Client: The target is phage major tail protein 2 from Gimesia, possibly just one domain of it, and the feature that catches my eye is a tryptophan on a loop, beside a buried-looking acidic residue. The binder is a 74-residue minibinder. Here are the two sequences.
Target sequence: MTIGLEAGLYLDPAGMAGEGTWTLYEDVGDVNVAHSWNQSQRKIRKHTHERTTLGQGVLEVTFTVTYRAGDAGFEMLRDAHANKSIIAVAVMSGLIAAAGSEGWQFDAVVSDFPESQALEEDMTFDVTLKPASGSAVDPVRVEISGS
Starting binder: SPELAKLVRAAAEKAAKSPGEAVAVNLKDDRVVLMVRMQGDYFYISIETVDKDGKVSRKTRKVPADEAFRLFNN

In silico complex, binder last:
């Protein structure tokens, strides 16, 4: 899923299970969402083709952020990576409450936060978010119904 | 309100059929959303409200699934 100008990446340090606050983090590059199912293959002589069973979901969210000291969203992501802490994320195709907006919401860990700085460029970080094993809840797909 | 109770019941029934999908309904413009999801043995029922700065507060009620159907039928 590619998120355009109206798309939203929201963060909530309180997590998905309880009460909290989604805060829009505007200073991000294109957000990529990859979702797939683990697969199991079965090959038996009586079938002409192998058969596939789908298992657990695999979800990964990646995006680039620019270094900004004092920015709450940047510091939240950096600190979550450093401390291996869980934050809730919402990756939406539009504003989180807007009818027609859709995406994924889940408790995440920041698995990767590598620094990249080309000569004469701002320092950036390539952020990878994955579902947290310590979360009480699984990722959910969300679509805001309405026109 | 009776209208909201009907929406929650319908959303919970849909959410129970598709546990990996939340049922989210816009209640007022782009500012208030009812979100219902079934995760584990619980329904999580949330009202999300957008303030003028774009921050979204979330109020959540966690209800055991067996109790939820009794509440919805009363």
């Amino acid at each position: 899923m590619t998120i355009g100008l109206e798309a939203g990446l929201y963060l909530d340090p309180a997590g998905m299970a309880g009460e909290g606050t989604w805060t829009l983090y505007e200073d991000v590059g294109d957000v990529n969402v990859a979702h797939s199912w683990n697969q199991s293959q079965r090959k038996i002589r009586k079938h002409t083709h192998e058969r596939t069973t789908l298992g657990q979901g695999v979800l990964e969210v990646t995006f680039t952020v620019t270094y900004r000291a004092g920015d709450a969203g940047f510091e939240m992501l950096r600190d979550a990576h450093a401390n291996k802490s869980i934050i809730a994320v919402a990756v939406m195709s539009g504003l989180i409450a807007a009818a027609g907006s859709e995406g994924w919401q889940f408790d995440a860990v920041v698995s990767d936060f590598p620094e990249s700085q080309a000569l004469e460029e701002d320092m950036t970080f390539d952020v990878t978010l994955k579902p947290a094993s310590g979360s009480a809840v699984d990722p959910v797909r969300v679509e805001i119904s309405g026109s | 309100s009776p209208e909201l109770a009907k929406l929650v019941r319908a959303a919970a029934e849909k959410a129970a059929k598709s546990p990996g999908e939340a049922v989210a309904v816009n209640l007022k413009d782009d500012r208030v959303v009812l979100m219902v999801r079934m995760q584990g043995d619980y329904f999580y029922i949330s009202i999300e409200t957008v303030d003028k700065d774009g921050k979204v507060s979330r109020k959540t009620r966690k209800v055991p699934a067996d109790e939820a159907f009794r509440l919805f039928n009363n």
How does the binder meet that tryptophan?

Consultant: Through two strands. The tryptophan is the target's Trp22. Binder Val56 packs on it and pairs with it backbone to backbone, while binder Glu48 hydrogen-bonds to it. Nearby, binder Arg58 forms a salt bridge with the target's acidic Asp12. Elsewhere, binder strand 1 and the loop before it run along target residues 140–145. The structures and binding outcomes here are all computed estimates based on predicted interfaces; nothing has been measured.

Client: Round 1 combines K55R and R58Q, both on strand 4. What do they change?

Consultant: Lys55 only grazes the target's Thr21, Trp22 and Thr23. Arg58 holds Asp12, and its side chain also bonds to the backbone of Gly15 and Gly18. The predicted effect is strongly negative, and the template stays as it is. The model finds no reliable pose. Glutamine has no charge to pair with Asp12, a likely factor, though K55R is not tested separately.

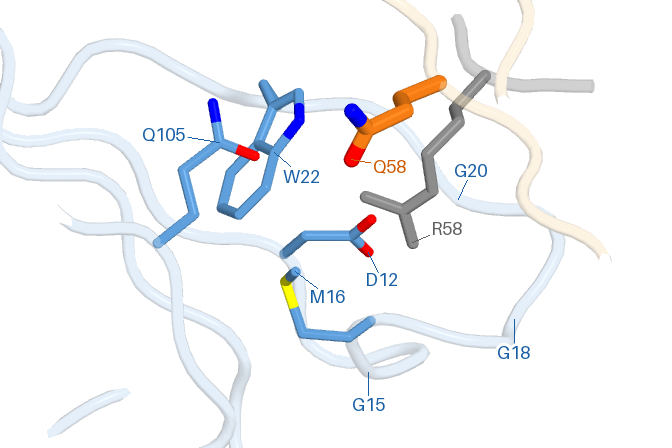
Close-up of R58Q near the target's Asp12, Gly15, Gly18 and Trp22, with the old side chain gray, the new one orange and the target's residues blue. Here and below, any dashes link polar atoms that lie close in one sampled model; the text counts only contacts that most of the models share.

Client: Round 2 has four substitutions: G20Q and D30V in loops, Y44I on strand 3, and K55Q.

Consultant: Gly20 pairs with the target's Arg141 through its backbone, Asp30 rests on Ala98, and Tyr44 covers Ala17 and Val137. Together, the changes are predicted to be very harmful, so the template is kept. No dependable pose emerges. Losing Tyr44's aromatic ring may contribute, but four simultaneous changes hide the cause.

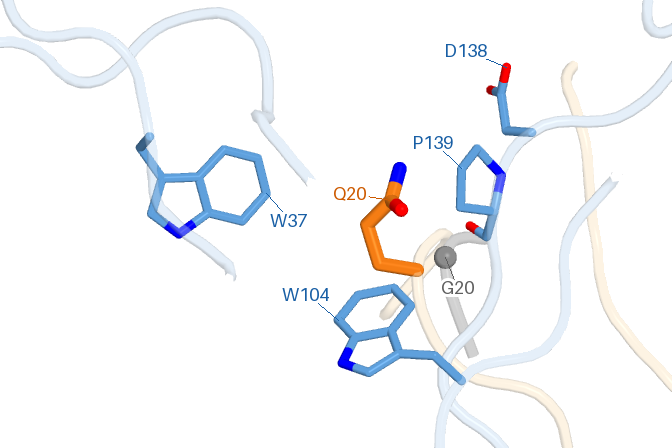
Close-up of G20Q with the target's Trp37, Trp104, Asp138 and Pro139.

Client: And A24M, R37Q, S57N and K59Y in round 3?

Consultant: Ala24, on strand 1, packs on the target's Ile144 and bonds to Ser145 through its backbone. Arg37, on strand 2, lies on Val140 and bonds to Met16's backbone. Ser57 and Lys59 make only light contact. The predicted effect is negative, plainly rather than drastically, and the template is unchanged. Met24 adds contact with Val142 and Asn57 bonds to Thr21, but Gln37 loses the Met16 bond, and Glu48 loses its bond to Trp22. Those polar losses may outweigh the gains.

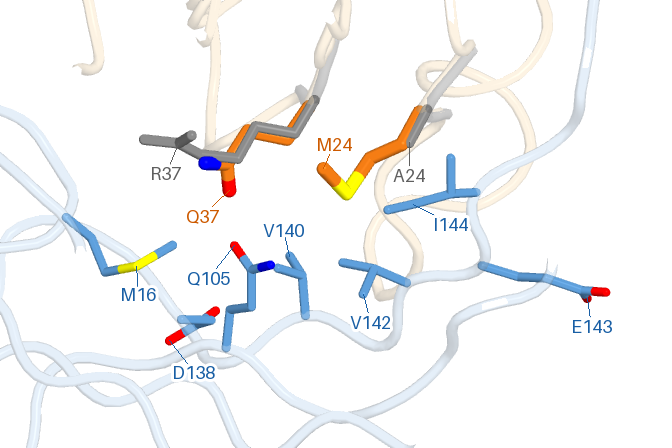
Close-up of A24M and R37Q with the target's Met16, Val140, Val142 and Ile144.

Client: Round 4 pairs E48R with S57R. Does that suit the tryptophan?

Consultant: Glu48 hydrogen-bonds to Trp22, and Ser57 brushes Gly20 and Thr21. Swapping both for arginine is predicted to be severely harmful, and the template stands. With no trustworthy pose, there are no contacts to explain why. The reversed charge at 48 is one suspect, the added charge at 57 another.

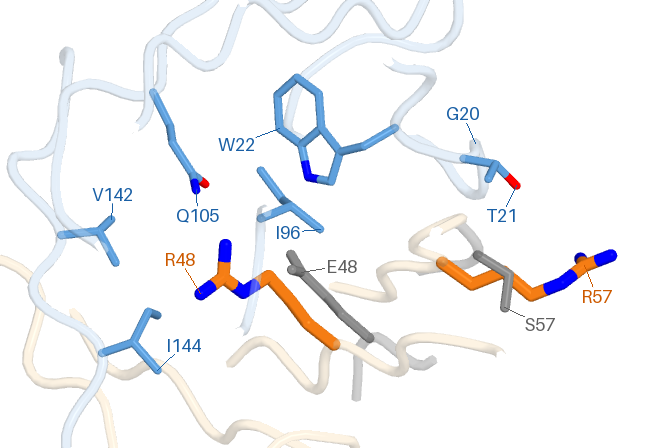
Close-up of E48R and S57R with the target's Gly20, Thr21, Trp22 and Ile96.

Client: Round 5 places R37M and E48L on neighboring strands.

Consultant: Arg37 still has Val140 and the Met16 backbone; Glu48 still has Trp22. Here the predicted effect is positive, and both substitutions enter the template. Met37 now packs on Met16, Val137 and Val140, while Leu48 packs on Trp22 and Ile96. Apolar side chains probably suit these apolar neighbors better, though the round doesn't show which one matters more.

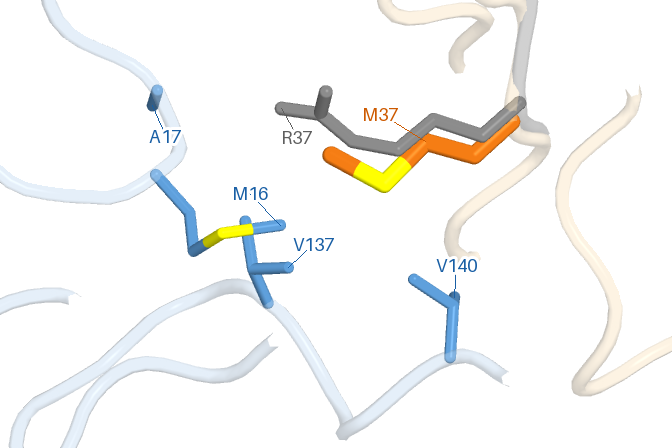
Close-up of R37M with the target's Met16, Ala17, Val137 and Val140.

Client: Round 6 is M35Q with R58K, working from that new template.

Consultant: Met35, on strand 2, sits lightly by the target's Met16, Gln105 and Val142. Arg58 has its Asp12 salt bridge and now packs on Met16 and Trp22. The pair is predicted to be harmless, with no real change, so neither is carried forward. Gln35 bonds to Gln105, and Lys58 keeps the salt bridge but leaves Met16. The retained positive charge likely explains the tolerance at 58.

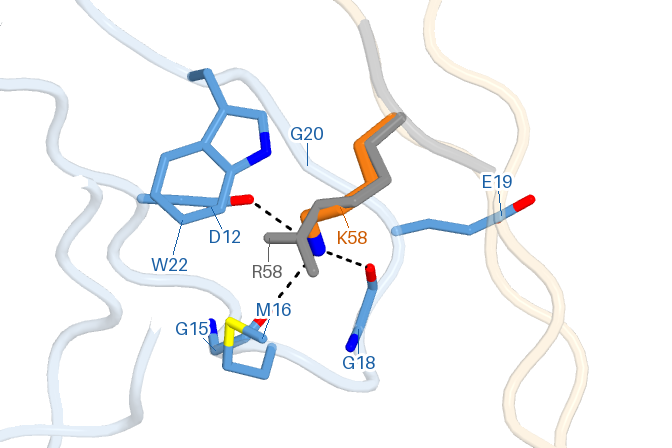
Close-up of R58K with the target's Asp12, Gly15, Met16, Gly18 and Trp22.

Client: Round 7 uses the same two positions, now as M35W and R58L.

Consultant: The old contacts are the ones just described. This time the predicted effect is strongly negative, and the template holds. The model cannot place the binder reliably. Leucine cannot make a salt bridge with Asp12, which may be costly; the bulky Trp35 could also contribute.

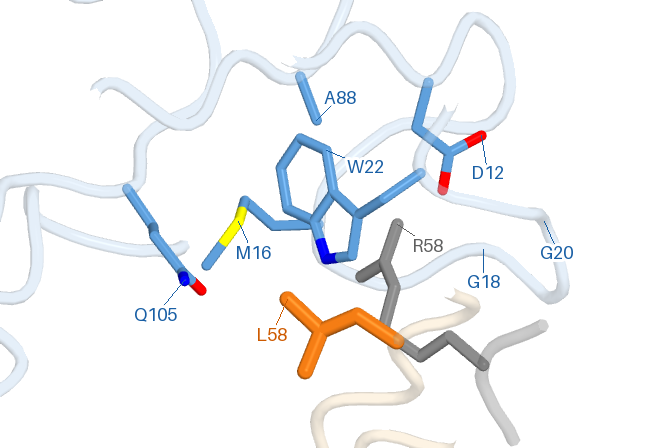
Close-up of R58L with the target's Asp12, Met16, Gly18 and Trp22.

Client: In round 8, A22I, L48R, K59R and T60G go in together.

Consultant: Ala22, in a loop, packs on Val140 and pairs with Arg141's backbone. Leu48 covers Trp22 and Ile96, Lys59 lies on Glu19, and Thr60's side chain bonds to Gly18's backbone. The set is predicted to be very harmful and is dropped. Its pose is unreliable. Placing a charge where Leu48 meets apolar surface is a plausible problem, but not an isolated one.

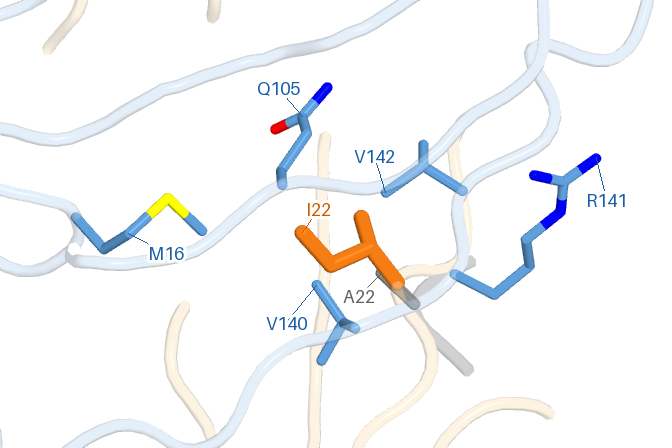
Close-up of A22I, laid onto the earlier design's pose, with the target's Val140, Arg141 and Val142.

Client: Round 9 brings A22V, V25F, M35Q and K55R.

Consultant: Ala22 and Met35 are as before, Val25 skims Ser145 and Gly146, and Lys55 packs on Thr21. The predicted effect is heavily negative; the template remains. Yet Val22 keeps its contacts and adds Val142, and Phe25 packs on Ser145. Gln35 makes only light contact and Arg55 loses Thr21. Such modest losses don't explain so large a drop.

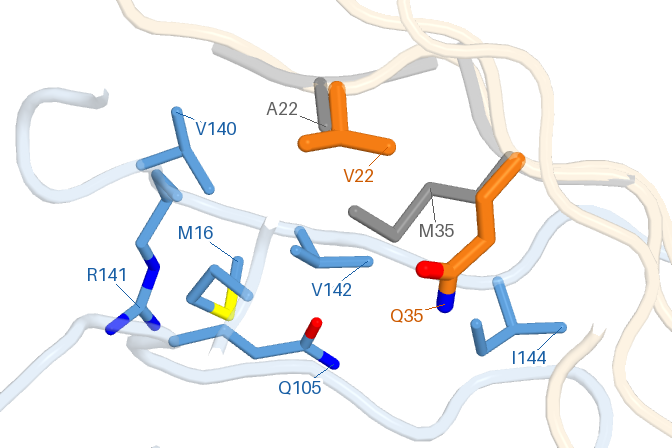
Close-up of A22V and M35Q with the target's Gln105, Val140, Arg141 and Val142.

Client: Round 10: A22N, M35E, R58W and K59L.

Consultant: At stake are Ala22's hold on Val140 and Arg141, Met35's light contacts, Arg58's salt bridge and Lys59's packing on Glu19. The combination is predicted to be extremely harmful, and nothing is kept. No pose is dependable. Tryptophan lacks the charge to match Asp12, a likely part of the trouble.

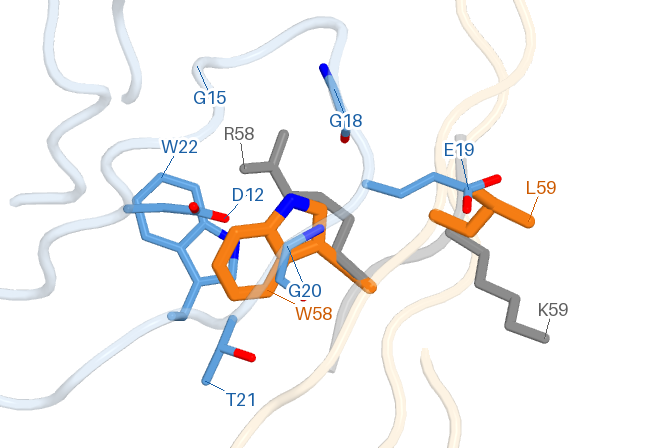
Close-up of R58W and K59L, laid onto the earlier design's pose, with the target's Asp12, Glu19 and Trp22.

Client: Round 11 is A24V, D30E, V33D and S57N.

Consultant: Ala24 packs on Ile144, Asp30 rests on Ala98 and bonds to Ala99's backbone, Val33 on strand 2 covers Ala97 and Ile144, and Ser57 barely registers. The predicted effect is strongly negative, leaving the template alone. Val24 and Glu30 keep the old contacts, and Asn57 bonds to Thr21. Asp33, however, loses Ile144, perhaps because a charged group fits poorly against apolar surface.

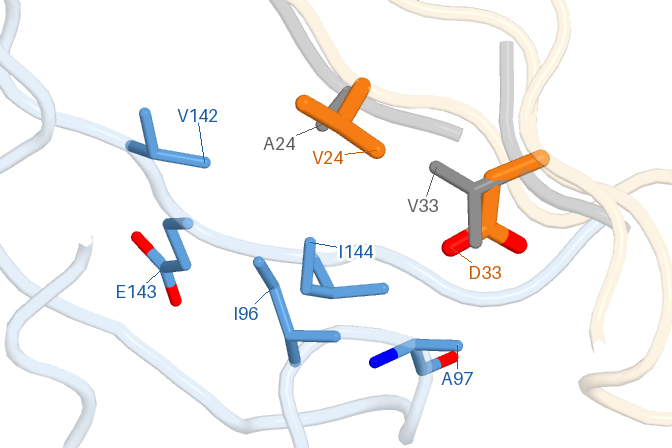
Close-up of A24V and V33D with the target's Ala97, Val142 and Ile144.

Client: Round 12 joins E21Y, in the first loop, with R58K.

Consultant: Glu21 only skirts the target's Arg141; Arg58 holds Asp12. This pair is predicted to be harmless, essentially neutral, and isn't adopted. Tyr21 packs on Arg141, and Lys58 again keeps the salt bridge, consistent with charge being what matters there.

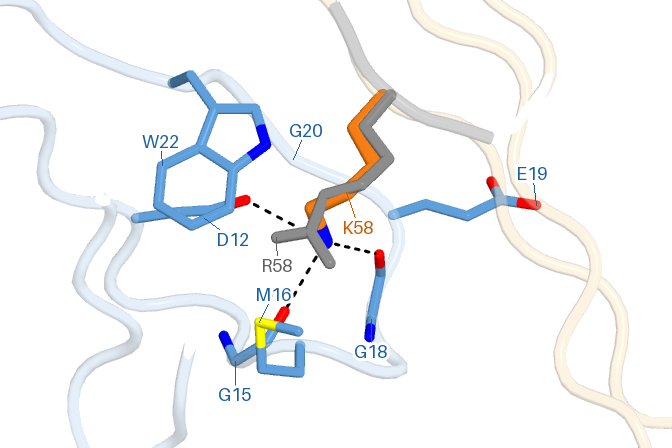
Close-up of R58K with the target's Asp12, Gly15, Gly18, Glu19 and Trp22.

Client: Round 13: Y44K and V56F.

Consultant: Tyr44 packs on Ala17 and Val137; Val56 packs on Trp22 and Ile96 and pairs with Trp22's backbone. Changing both is predicted to be severely harmful, so the template persists. The pose is lost. Lysine swaps an aromatic ring for a charge beside apolar residues, a possible cause, while the larger Phe56 may also crowd its site.

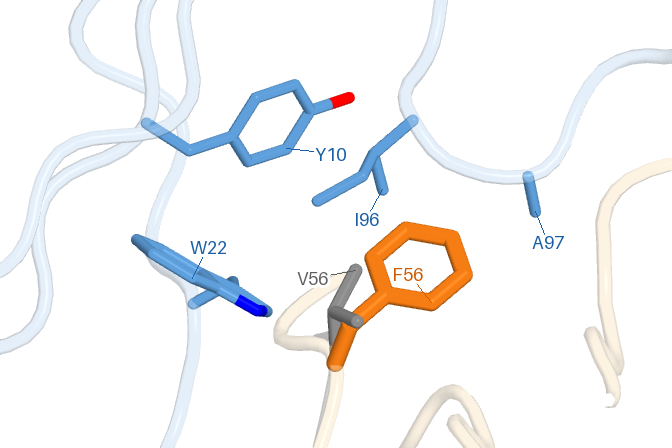
Close-up of V56F with the target's Tyr10, Trp22, Ile96 and Ala97.

Client: Round 14 offers E21R and M37P.

Consultant: Glu21 hardly engages Arg141, whereas Met37 packs on Met16, Val137 and Val140. The predicted effect is sharply negative, and the template survives. Arg21 gains a salt bridge with the target's Glu143, but Pro37 has no lasting contact and Asp30 loses its own. Proline is generally a poor fit within a strand, which may explain the disruption.

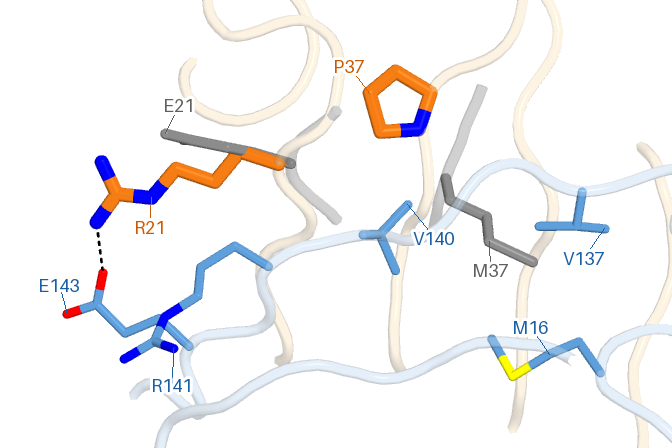
Close-up of M37P and E21R with the target's Met16, Val137, Val140 and Glu143.

Client: Round 15 takes E21R again, with N26S, V33L and R58K.

Consultant: Asn26, on strand 1, bonds to Ala97's backbone, pairs with Ser145 and packs on Gly146. Glu21, Val33 and Arg58 are as described. The predicted effect is positive, and all four substitutions join the template. Ser26 keeps the Ala97 bond, packs on Ala99 and adds backbone bonds to Ser147. Leu33 and Lys58 retain their main partners; Arg21 just grazes Arg141. The new contacts cluster around small Ser26, but the credit belongs to the set.

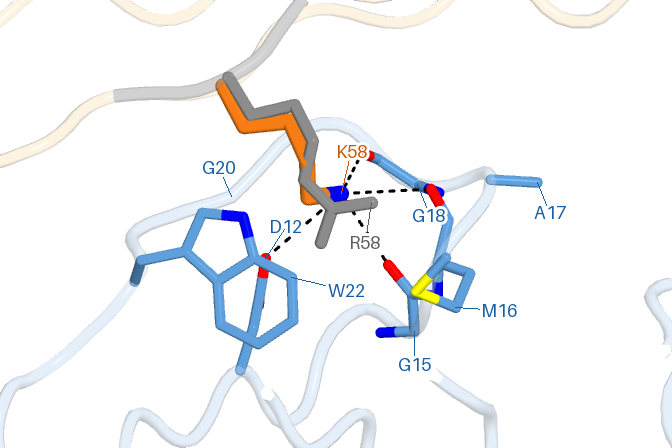
Close-up of R58K with the target's Asp12, Gly15, Ala17, Gly18 and Trp22.

Client: Round 16 has A22E, Q39N, S46G and K58R.

Consultant: Ala22 packs on Val140, Gln39 on Val137 and Asp138 with a bond to Asp138's backbone, Ser46 grazes Met16, and Lys58 holds Asp12. Together they are predicted to be very harmful and are left out. Arg58 keeps the salt bridge and Asn39 its contacts, but Ser26 loses Ala97 and Ala99. Glu22 sets a charge against valines, a possible cause.

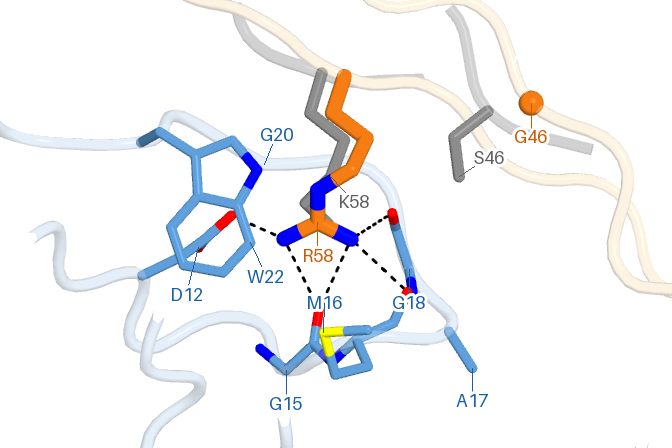
Close-up of K58R and S46G with the target's Asp12, Met16, Gly18 and Trp22.

Client: Round 17: R21K, A22I, D30A and L48F.

Consultant: Arg21 touches little, Ala22 has Val140 and Arg141, Asp30 has Ala98 and Ala99's backbone, and Leu48 has Trp22 and Ile96. The predicted effect is strongly negative; the template is retained. Phe48 keeps both partners, but Ile22 loses Val140 and the Arg141 pairing, and Ala30 cannot replace Asp30's side-chain bond. Ile22's extra bulk may push the loop away.

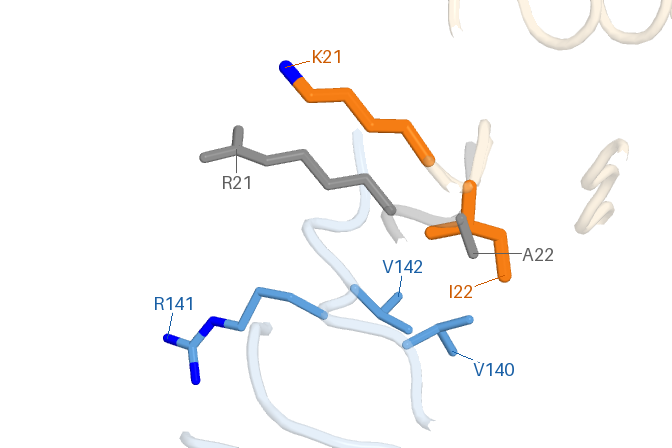
Close-up of A22I and R21K with the target's Val140, Arg141 and Val142.

Client: Round 18 is V25T, M35Q, L48S and S57T.

Consultant: Val25 packs on Ser147, Met35 on Val142 and Leu48 on Trp22 and Ile96; Ser57 is peripheral. The set is predicted to be harmless, with no clear shift, and the template is unchanged. Thr25 keeps Ser147, and Gln35 gains a bond to Gln105. That may offset Ser48's weaker touch on Trp22.

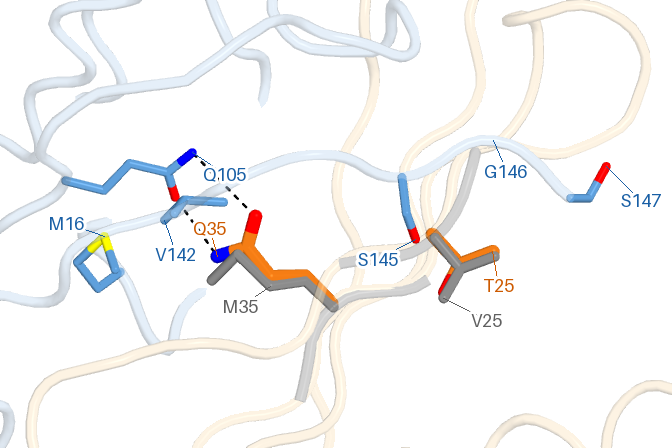
Close-up of M35Q and V25T with the target's Gln105, Val142, Ser145 and Ser147.

Client: So which design stands as the overall best?

Consultant: The template from round 15, carrying E21R, N26S, V33L, R37M, E48L and R58K. It is predicted to be far better than the start.
Best design: SPELAKLVRAAAEKAAKSPGRAVAVSLKDDRVLLMVMMQGDYFYISILTVDKDGKVSKKTRKVPADEAFRLFNN

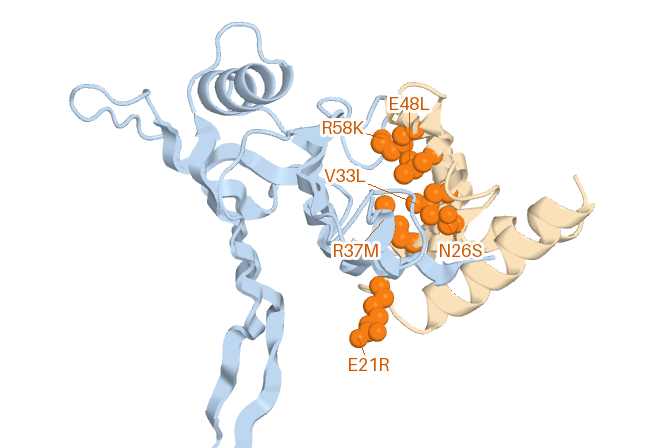
The whole complex, target pale blue and binder pale orange, with side chains that differ from the start as orange spheres.

Client: What does this target want from a binder?

Consultant: The predictions favor a positive charge at binder position 58, facing Asp12. Arginine and lysine both keep that salt bridge, while every round with glutamine, leucine or tryptophan there fares far worse. They also favor apolar side chains at 33 and 37, against Ala97 and Ile144 and against Met16, Val137 and Val140. Aspartate at 33 and proline at 37 are best avoided.

At 48, leucine suits Trp22 and Ile96, serine seems tolerable, and arginine appears only in failing rounds. Tyr44 and Val56 are worth keeping, as is a small serine at 26. Ala22 also looks worth keeping: valine, isoleucine, asparagine and glutamate all sit in strongly negative rounds. The same goes for Asp30, where valine, glutamate and alanine do no better. Positions 21 and 35 look more forgiving, although tryptophan and glutamate at 35 occur only in failing rounds.

Since substitutions always arrive together, these are leanings, not isolated effects.